# Changing a minibinder against a DUF4369 domain-containing protein

The target is a DUF4369 domain-containing protein.

Target sequence: MEKQNVLTIGLLADEKPEVFFDLYNGQGTILYNHNIKEVLVIKDEDGGTVITTDSKKSNGKMFQYDSVRVDYPKTGDNIFSTLITAKYPPATESKLLNEYQSAVMGLLDKSRKKPYENFLKDRLAIREQIEADCETSNIPMEHE

Starting binder sequence: SEEKERRLRELRQQLQGIDRQMLDLHFADAALSRSNVPPEEKKAEKAEIKAKQEALVARSHEIMAQMRAVRAQ

The two are predicted to dock like this:
Amino acid sequence: MEKQNVLTIGLLADEKPEVFFDLYNGQGTILYNHNIKEVLVIKDEDGGTVITTDSKKSNGKMFQYDSVRVDYPKTGDNIFSTLITAKYPPATESKLLNEYQSAVMGLLDKSRKKPYENFLKDRLAIREQIEADCETSNIPMEHE
Amino acid sequence: SEEKERRLRELRQQLQGIDRQMLDLHFADAALSRSNVPPEEKKAEKAEIKAKQEALVARSHEIMAQMRAVRAQ
């Protein structure tokens, strides 16, 4: 099977990436570039580039971001579904929900509720980012 | 018409090739950003990547115009 990167995490760029990067395939396929943030780096002439949180050791700044391939249609709902499925495949989501329910019923330790709660928080944050990016670029949430 | 459909299929295959090349160039740019290539060489290689992407965009627009012309016949 030809490898097409669906979700790529932690890319670095010298300039801020375009949020909606067109692949020009005539079918409306894009890369959705998200979680874009400036990061401090240590650029080593012999060892390349390393991300750091220590401002005293940093000698530069770059943009870190994640990228997901999204096929037609170019809508917020489709971007959301594509990204959520890539990050939390259905089997993973089912496992998280089952563990949450078992913890609620007392079959597992109460701490086993946290992973599903974190998933729900991340899902909401992803939705909110997509809605904001779509509003900025006049991209509809729903496919007509 | 069988000839119309064959031409459209050929044009679609060319657009699939552009998709692949645009994607490869995007990730090549990201890999270059992380590399230890000397700064002057890195700048020149990034300019070359950008020029190739611009050429692919122009070619994509031309292919899509050809597809519209074929469909209108």
């Amino acid at each position: 099977m030809e490898k097409q990167n669906v979700l790529t995490i932690g890319l670095l760029a010298d300039e801020k990436p375009e949020v909606f990067f067109d692949l020009y395939n005539g079918q409306g396929t894009i890369l959705y570039n998200h979680n874009i943030k400036e990061v401090l780096v240590i650029k080593d002439e012999d060892g390349g580039t390393v991300i750091t949180t220590d401002s005293k050791k940093s000698n530069g700044k770059m943009f870190q971001y994640d990228s997901v391939r999204v096929d037609y249609p170019k809508t917020g709902d489709n971007i959301f579904s594509t990204l959520i499925t890539a990050k939390y495949p259905p089997a993973t989501e089912s496992k998280l929900l089952n563990e949450y329910q078992s913890a609620v019923m007392g079959l597992l330790d109460k701490s086993r509720k946290k992973p599903y709660e974190n998933f729900l928080k991340d899902r909401l944050a992803i939705r909110e980012q997509i809605e904001a990016d779509c509003e900025t670029s006049n991209i509809p949430m729903e496919h007509e | 018409s069988e000839e119309k459909e064959r031409r459209l299929r050929e044009l679609r295959q060319q657009l699939q090739g552009i998709d692949r090349q645009m994607l490869d160039l995007h990730f090549a740019d990201a890999a270059l950003s992380r590399s230890n290539v000397p700064p002057e060489e890195k700048k020149a290689e990034k300019a070359e990547i950008k020029a190739k992407q611009e050429a692919l965009v122009a070619r994509s627009h031309e292919i899509m115009a050809q597809m519209r012309a074929v469909r209108a016949q």

All structures and binding effects here are computed estimates that await experimental confirmation.

## The target's Y24 loop and neighboring strands

What happens to binding if the starting binder receives D19->E + V57->A?

Result: Predicted binding increases. Like the aspartate before it, binder E19 hydrogen-bonds to target N25 and forms a salt bridge with target R69, while the smaller A57 still touches target Y24. These similar contacts do not explain the gain. Both changes enter the template, the best design so far, on which further changes are made.

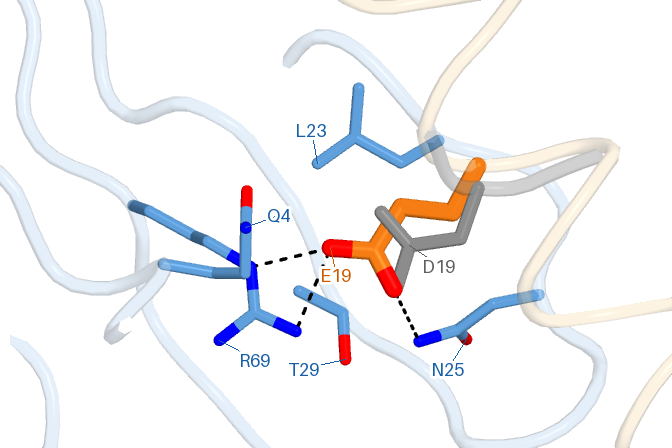
D19->E near target L23, N25 and R69, with the old side chain gray, the new one orange and target residues blue. Each close-up shows one of several predicted models, with close polar atoms joined by dashes; only those that persist from model to model count as bonds in the text.

What does H26->R + K46->S do to the interaction with the target?

Result: It is predicted to loosen the interaction greatly. In the template, binder H26 lies against target F21 and L31 and hydrogen-bonds to Y65, while binder K46 pairs with target D14. The variant has no reliable bound structure, perhaps because it gives up a flat ring, a charge pair, or both.

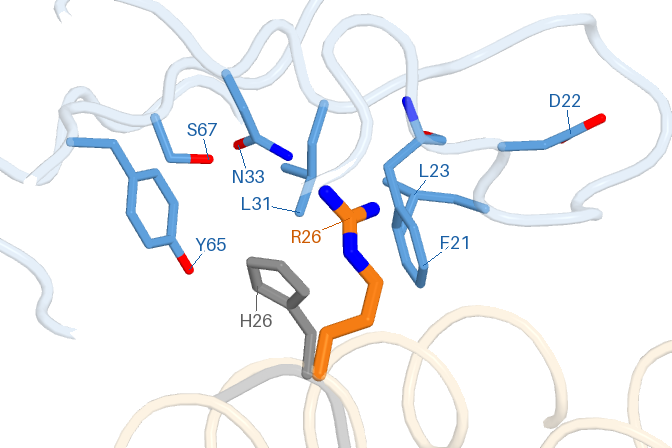
H26->R laid onto the template's pose, near target F21, L31 and Y65.

Is the I18->L + K42->Q design likely to gain or lose affinity?

Result: It is expected to lose a great deal. Template I18 touches target Y24, and K42 forms a salt bridge with target D14 despite the target's positive K43 nearby. Leucine branches differently and glutamine is uncharged. Either could matter, but the new contacts cannot be modelled with confidence.

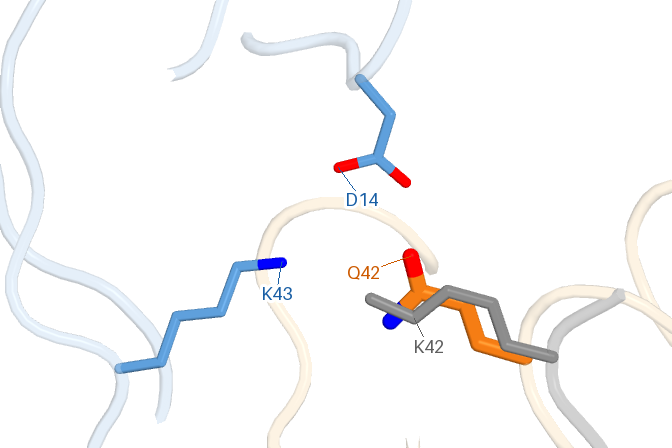
K42->Q beside target D14 and K43.

Would N36->H + S60->V help or hurt the interaction?

Result: Hurt, and badly, in the prediction. Binder N36, in the loop between the helices, hydrogen-bonds to the backbone of target E45, and binder S60 to that of target Y24. The variant's placement is uncertain, though valine has no hydroxyl with which to keep the serine's bond.

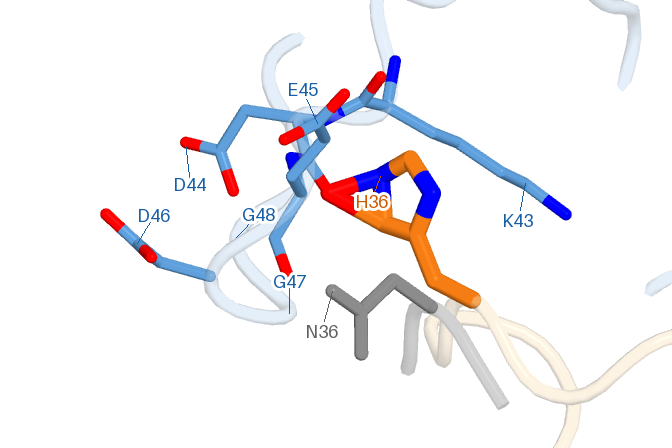
N36->H near target D44, E45 and G47.

If H26->L + Q53->W is introduced, what happens to binding?

Result: Computed binding decreases sharply, and no dependable complex emerges. Leucine lacks the ring that binder H26 sets against target F21 and cannot hydrogen-bond to target Y65. Binder Q53 only grazes F21, so a bulky tryptophan might also crowd that patch.

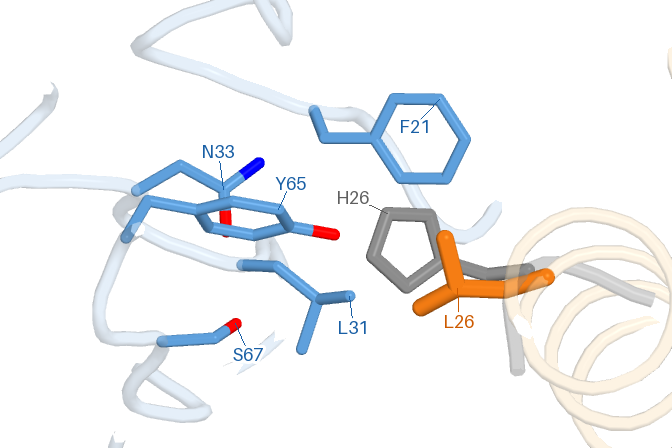
H26->L among target F21, L31 and Y65.

What does L15->H + E19->L do to the interaction?

Result: It greatly loosens the modelled interaction. Binder H15 keeps the contact with target N25 and adds G26. Binder L19 still touches target L23 and N25 and reaches T29, but loses the N25 hydrogen bond and R69 salt bridge. The bridge from binder K42 to target D14 also disappears. Extra packing seems a poor substitute for these polar links.

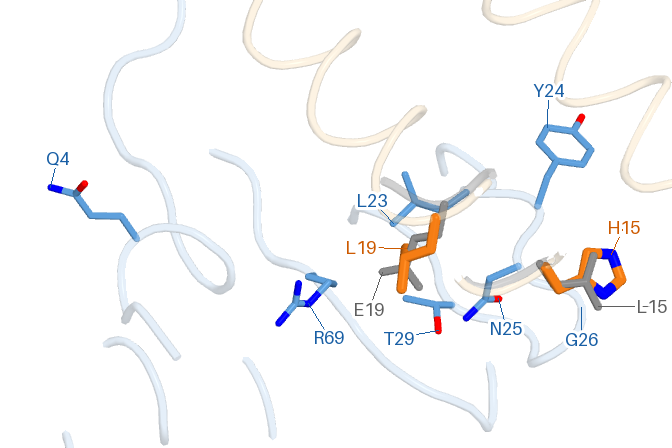
L15->H + E19->L near target N25, G26, T29 and R69.

Is affinity likely to rise or fall with H26->F + V70->I?

Result: It is predicted to rise. Binder F26 gives up histidine's hydrogen bond but nestles against target L11, N33 and Y65 as well as F21 and L31. A larger, nonpolar ring plausibly suits this mostly hydrophobic patch. Binder position 70 makes no lasting target contact before or after, although an indirect contribution remains possible. Both changes join the template.

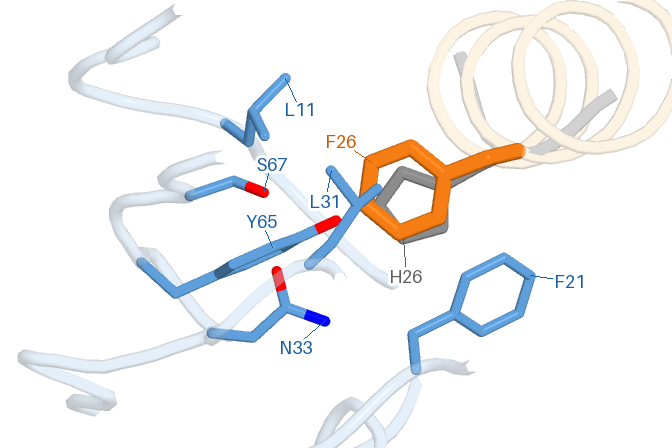
H26->F among target L11, F21, L31, N33 and Y65.

## Around target L11, D14 and F21

Would F27->L + H61->N help or hurt?

Result: Hurt, according to the prediction. Binder F27 rests on target L11 and binder H61 brushes target Y24, whereas neither replacement keeps a steady contact. The binder's L23 also comes away from the target's L23 and L31, suggesting that the disturbance spreads along the first helix.

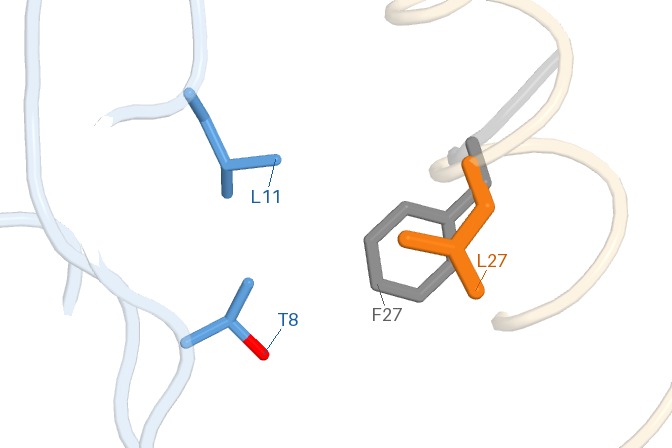
F27->L beside target T8 and L11.

What happens to binding with K42->E + K46->A?

Result: Predicted binding drops steeply, leaving no trustworthy bound arrangement. Template K42 pairs with target D14, which K46 touches lightly. The changes remove both positive charges and put a negative one near that aspartate, probably turning attraction into repulsion.

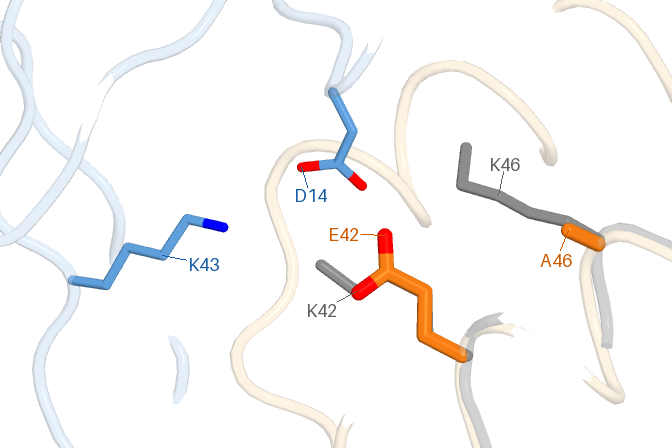
K42->E + K46->A laid onto the template's pose, beside target D14 and K43.

What does M22->Y + K42->Y do to the interaction?

Result: It is predicted to loosen it considerably. Binder Y22 touches target F21, L23 and Y24 as methionine does, but binder I18 loses target Y24 and binder Q53 loses target F21. The rigid ring may be displacing its neighbors. Meanwhile, binder Y42 offers target D14 only a hydrogen bond in place of the salt bridge.

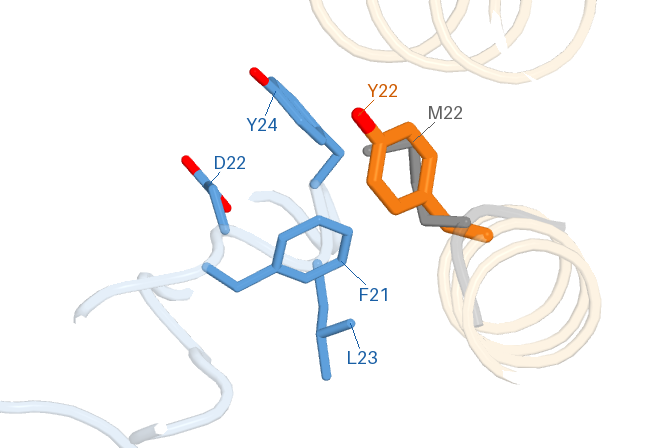
M22->Y against target F21, L23 and Y24.

Is the K42->H + A57->Y design likely to gain or lose affinity?

Result: A large loss is expected. Binder H42 hydrogen-bonds to target D14 without the salt bridge, consistent with histidine being mostly neutral. Binder Y57 touches only target Y24, as alanine does, and binder Q53 loses target F21. Lost charge and added bulk could both contribute.

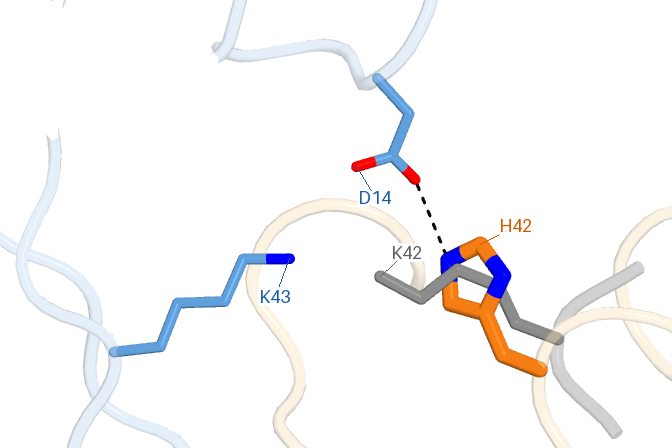
K42->H beside target D14 and K43.

Would F26->N + A30->M help or hurt the interaction?

Result: It is predicted to hurt. Of the target patch that binder F26 covers, the small, polar asparagine retains only F21. Binder M30 presses on target L11, which alanine merely skims, but binder F27 loses its own contact there. The new packing apparently cannot make up the difference.

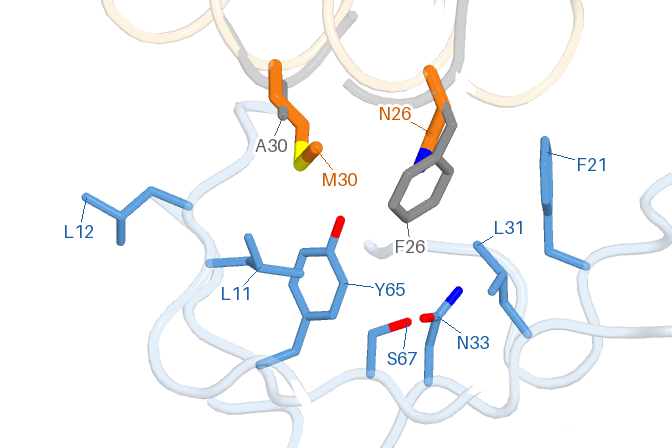
F26->N + A30->M near target L11, F21, L31 and Y65.

## The binder's loop and the edges of the interface

If the template receives S33->N + N36->H, what happens to binding?

Result: Predicted binding stays about the same. Binder position 33 trades target A13 for L12, T49 and M62, and binder position 36 moves its hydrogen bonding from the backbone of target D44 and E45 to that of G48. Binder K42 loses its salt bridge, so gains and losses may cancel. The tolerance of H36 here casts suspicion on S60->V in the earlier pairing, without isolating it. The template is unchanged.

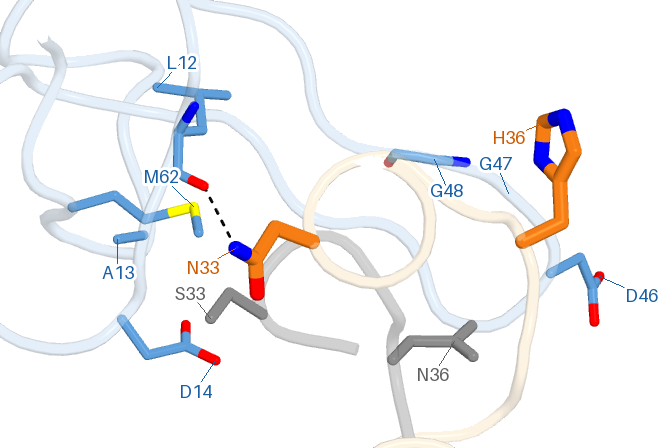
S33->N + N36->H near target L12, G47, G48 and M62.

What does F27->H + S33->Y do to the interaction?

Result: It loosens the computed interaction markedly. Binder Y33 reaches target L12, T49 and M62, where serine touches only A13. However, the more polar H27 makes no stable contact, and binder F26 also leaves target L11. Uncovering that hydrophobic residue may outweigh the new contacts.

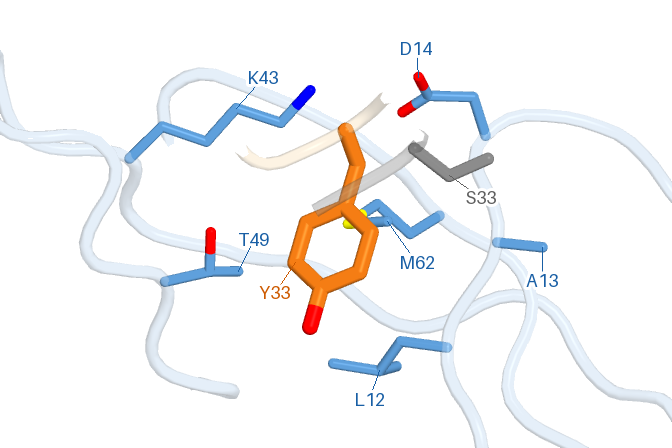
S33->Y near target L12, D14, T49 and M62.

Is S60->M + H61->F likely to raise or lower affinity?

Result: It is expected to lower it greatly, and the binder cannot be placed reliably. Template S60 sits against target Y24 and hydrogen-bonds to its backbone, with H61 just in reach of the same residue. Methionine, like valine, lacks the hydroxyl, and the two larger side chains may crowd the target's loop.

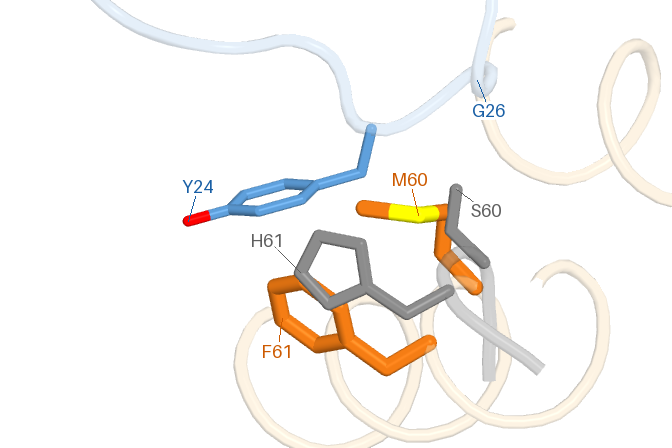
S60->M + H61->F beside target Y24 and G26.

Would N36->D + K46->E help or hurt?

Result: Hurt severely, by the computed estimate. Template N36 hydrogen-bonds to the backbone of target D44 and E45, and binder K46 lies near target D14. Both changes bring negative charge toward acidic residues. Repulsion is a reasonable inference, though there is no convincing bound structure to check it against.

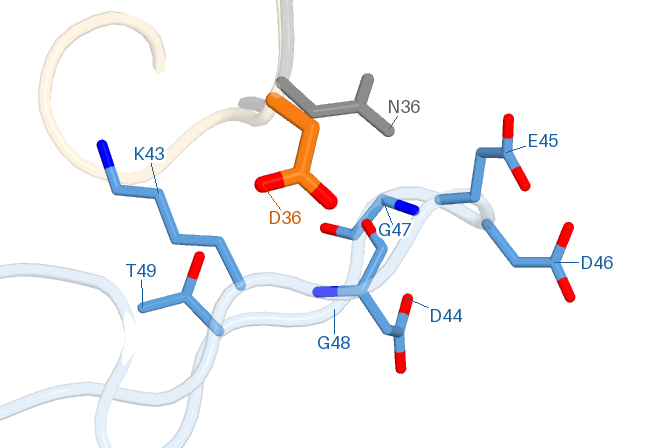
N36->D laid onto the template's pose, near target D44, E45 and D46.

What happens to binding after E19->V + K46->T?

Result: Predicted binding falls a long way, and the bound geometry is unresolved. Valine cannot reproduce the hydrogen bond and salt bridge from binder E19 to target N25 and R69. Threonine also removes a positive charge near target D14, so either change could be responsible.

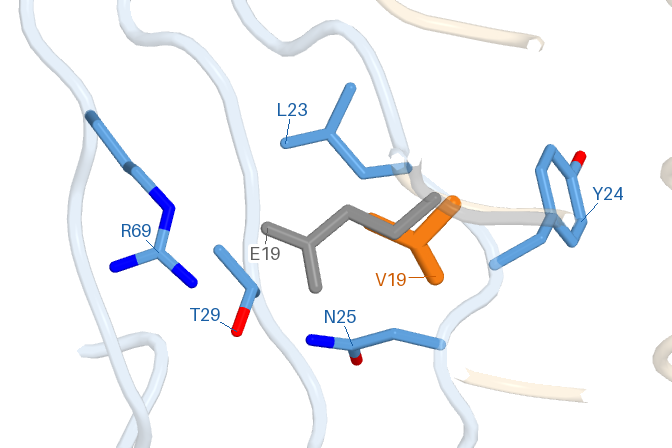
E19->V laid onto the template's pose, near target L23, N25 and R69.

What does L15->I + A57->G do to the interaction?

Result: It is predicted to loosen it substantially. Binder I15 preserves the contact with target N25, but G57 hardly reaches target Y24, and binder I18 loses that tyrosine too. Glycine removes alanine's methyl group and tends to destabilize helices, which may weaken the packing around Y24.

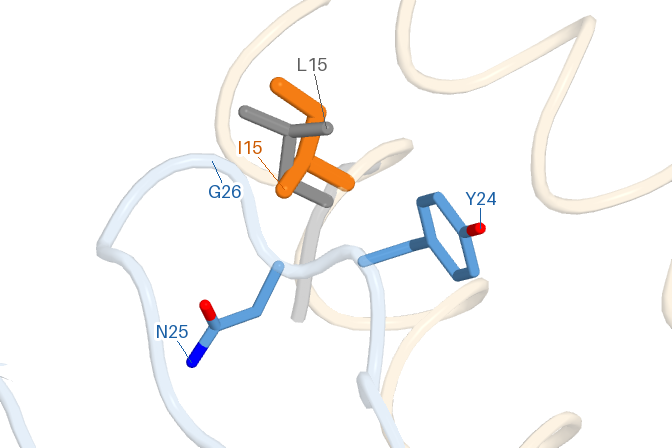
L15->I beside target Y24, N25 and G26.

## The interface as a whole

The best design overall carries D19->E + H26->F + V57->A + V70->I. It is predicted to bind far better than the starting binder, and its interface is modelled with confidence.

Final binder sequence: SEEKERRLRELRQQLQGIERQMLDLFFADAALSRSNVPPEEKKAEKAEIKAKQEALAARSHEIMAQMRAIRAQ

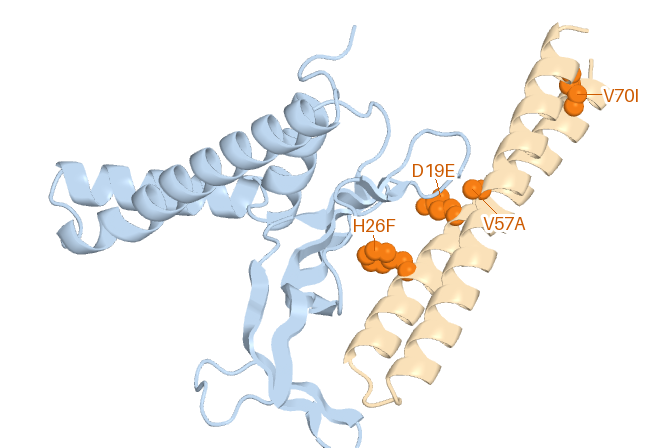
The final complex, with the target pale blue, the binder pale orange and the side chains that differ from the start as orange spheres.

What does this target want from a binder?

Because every design pairs two changes, preferences at single positions are inferences. The predictions favor a hydrophobic face on the binder's first helix. F26 covers the target patch around F21, L31 and Y65, flanked by the binder's flexible M22 and its L23, while binder F27 rests on target L11. Around target Y24, they favor binder I18, a small alanine at 57 and a serine at 60 that can bond to the backbone.

They also favor complementary charges on either side: an acidic binder residue at 19 for target N25 and R69, and lysines at 42 and 46 near target D14. Binder positions 33 and 36 tolerate at least one other polar pairing. The predictions argue against removing those charges, bringing acids near target D14 or D44 and E45, giving up phenylalanine at binder 26 or 27, adding bulk at 22, 57 or 60, and trimming 57 to glycine.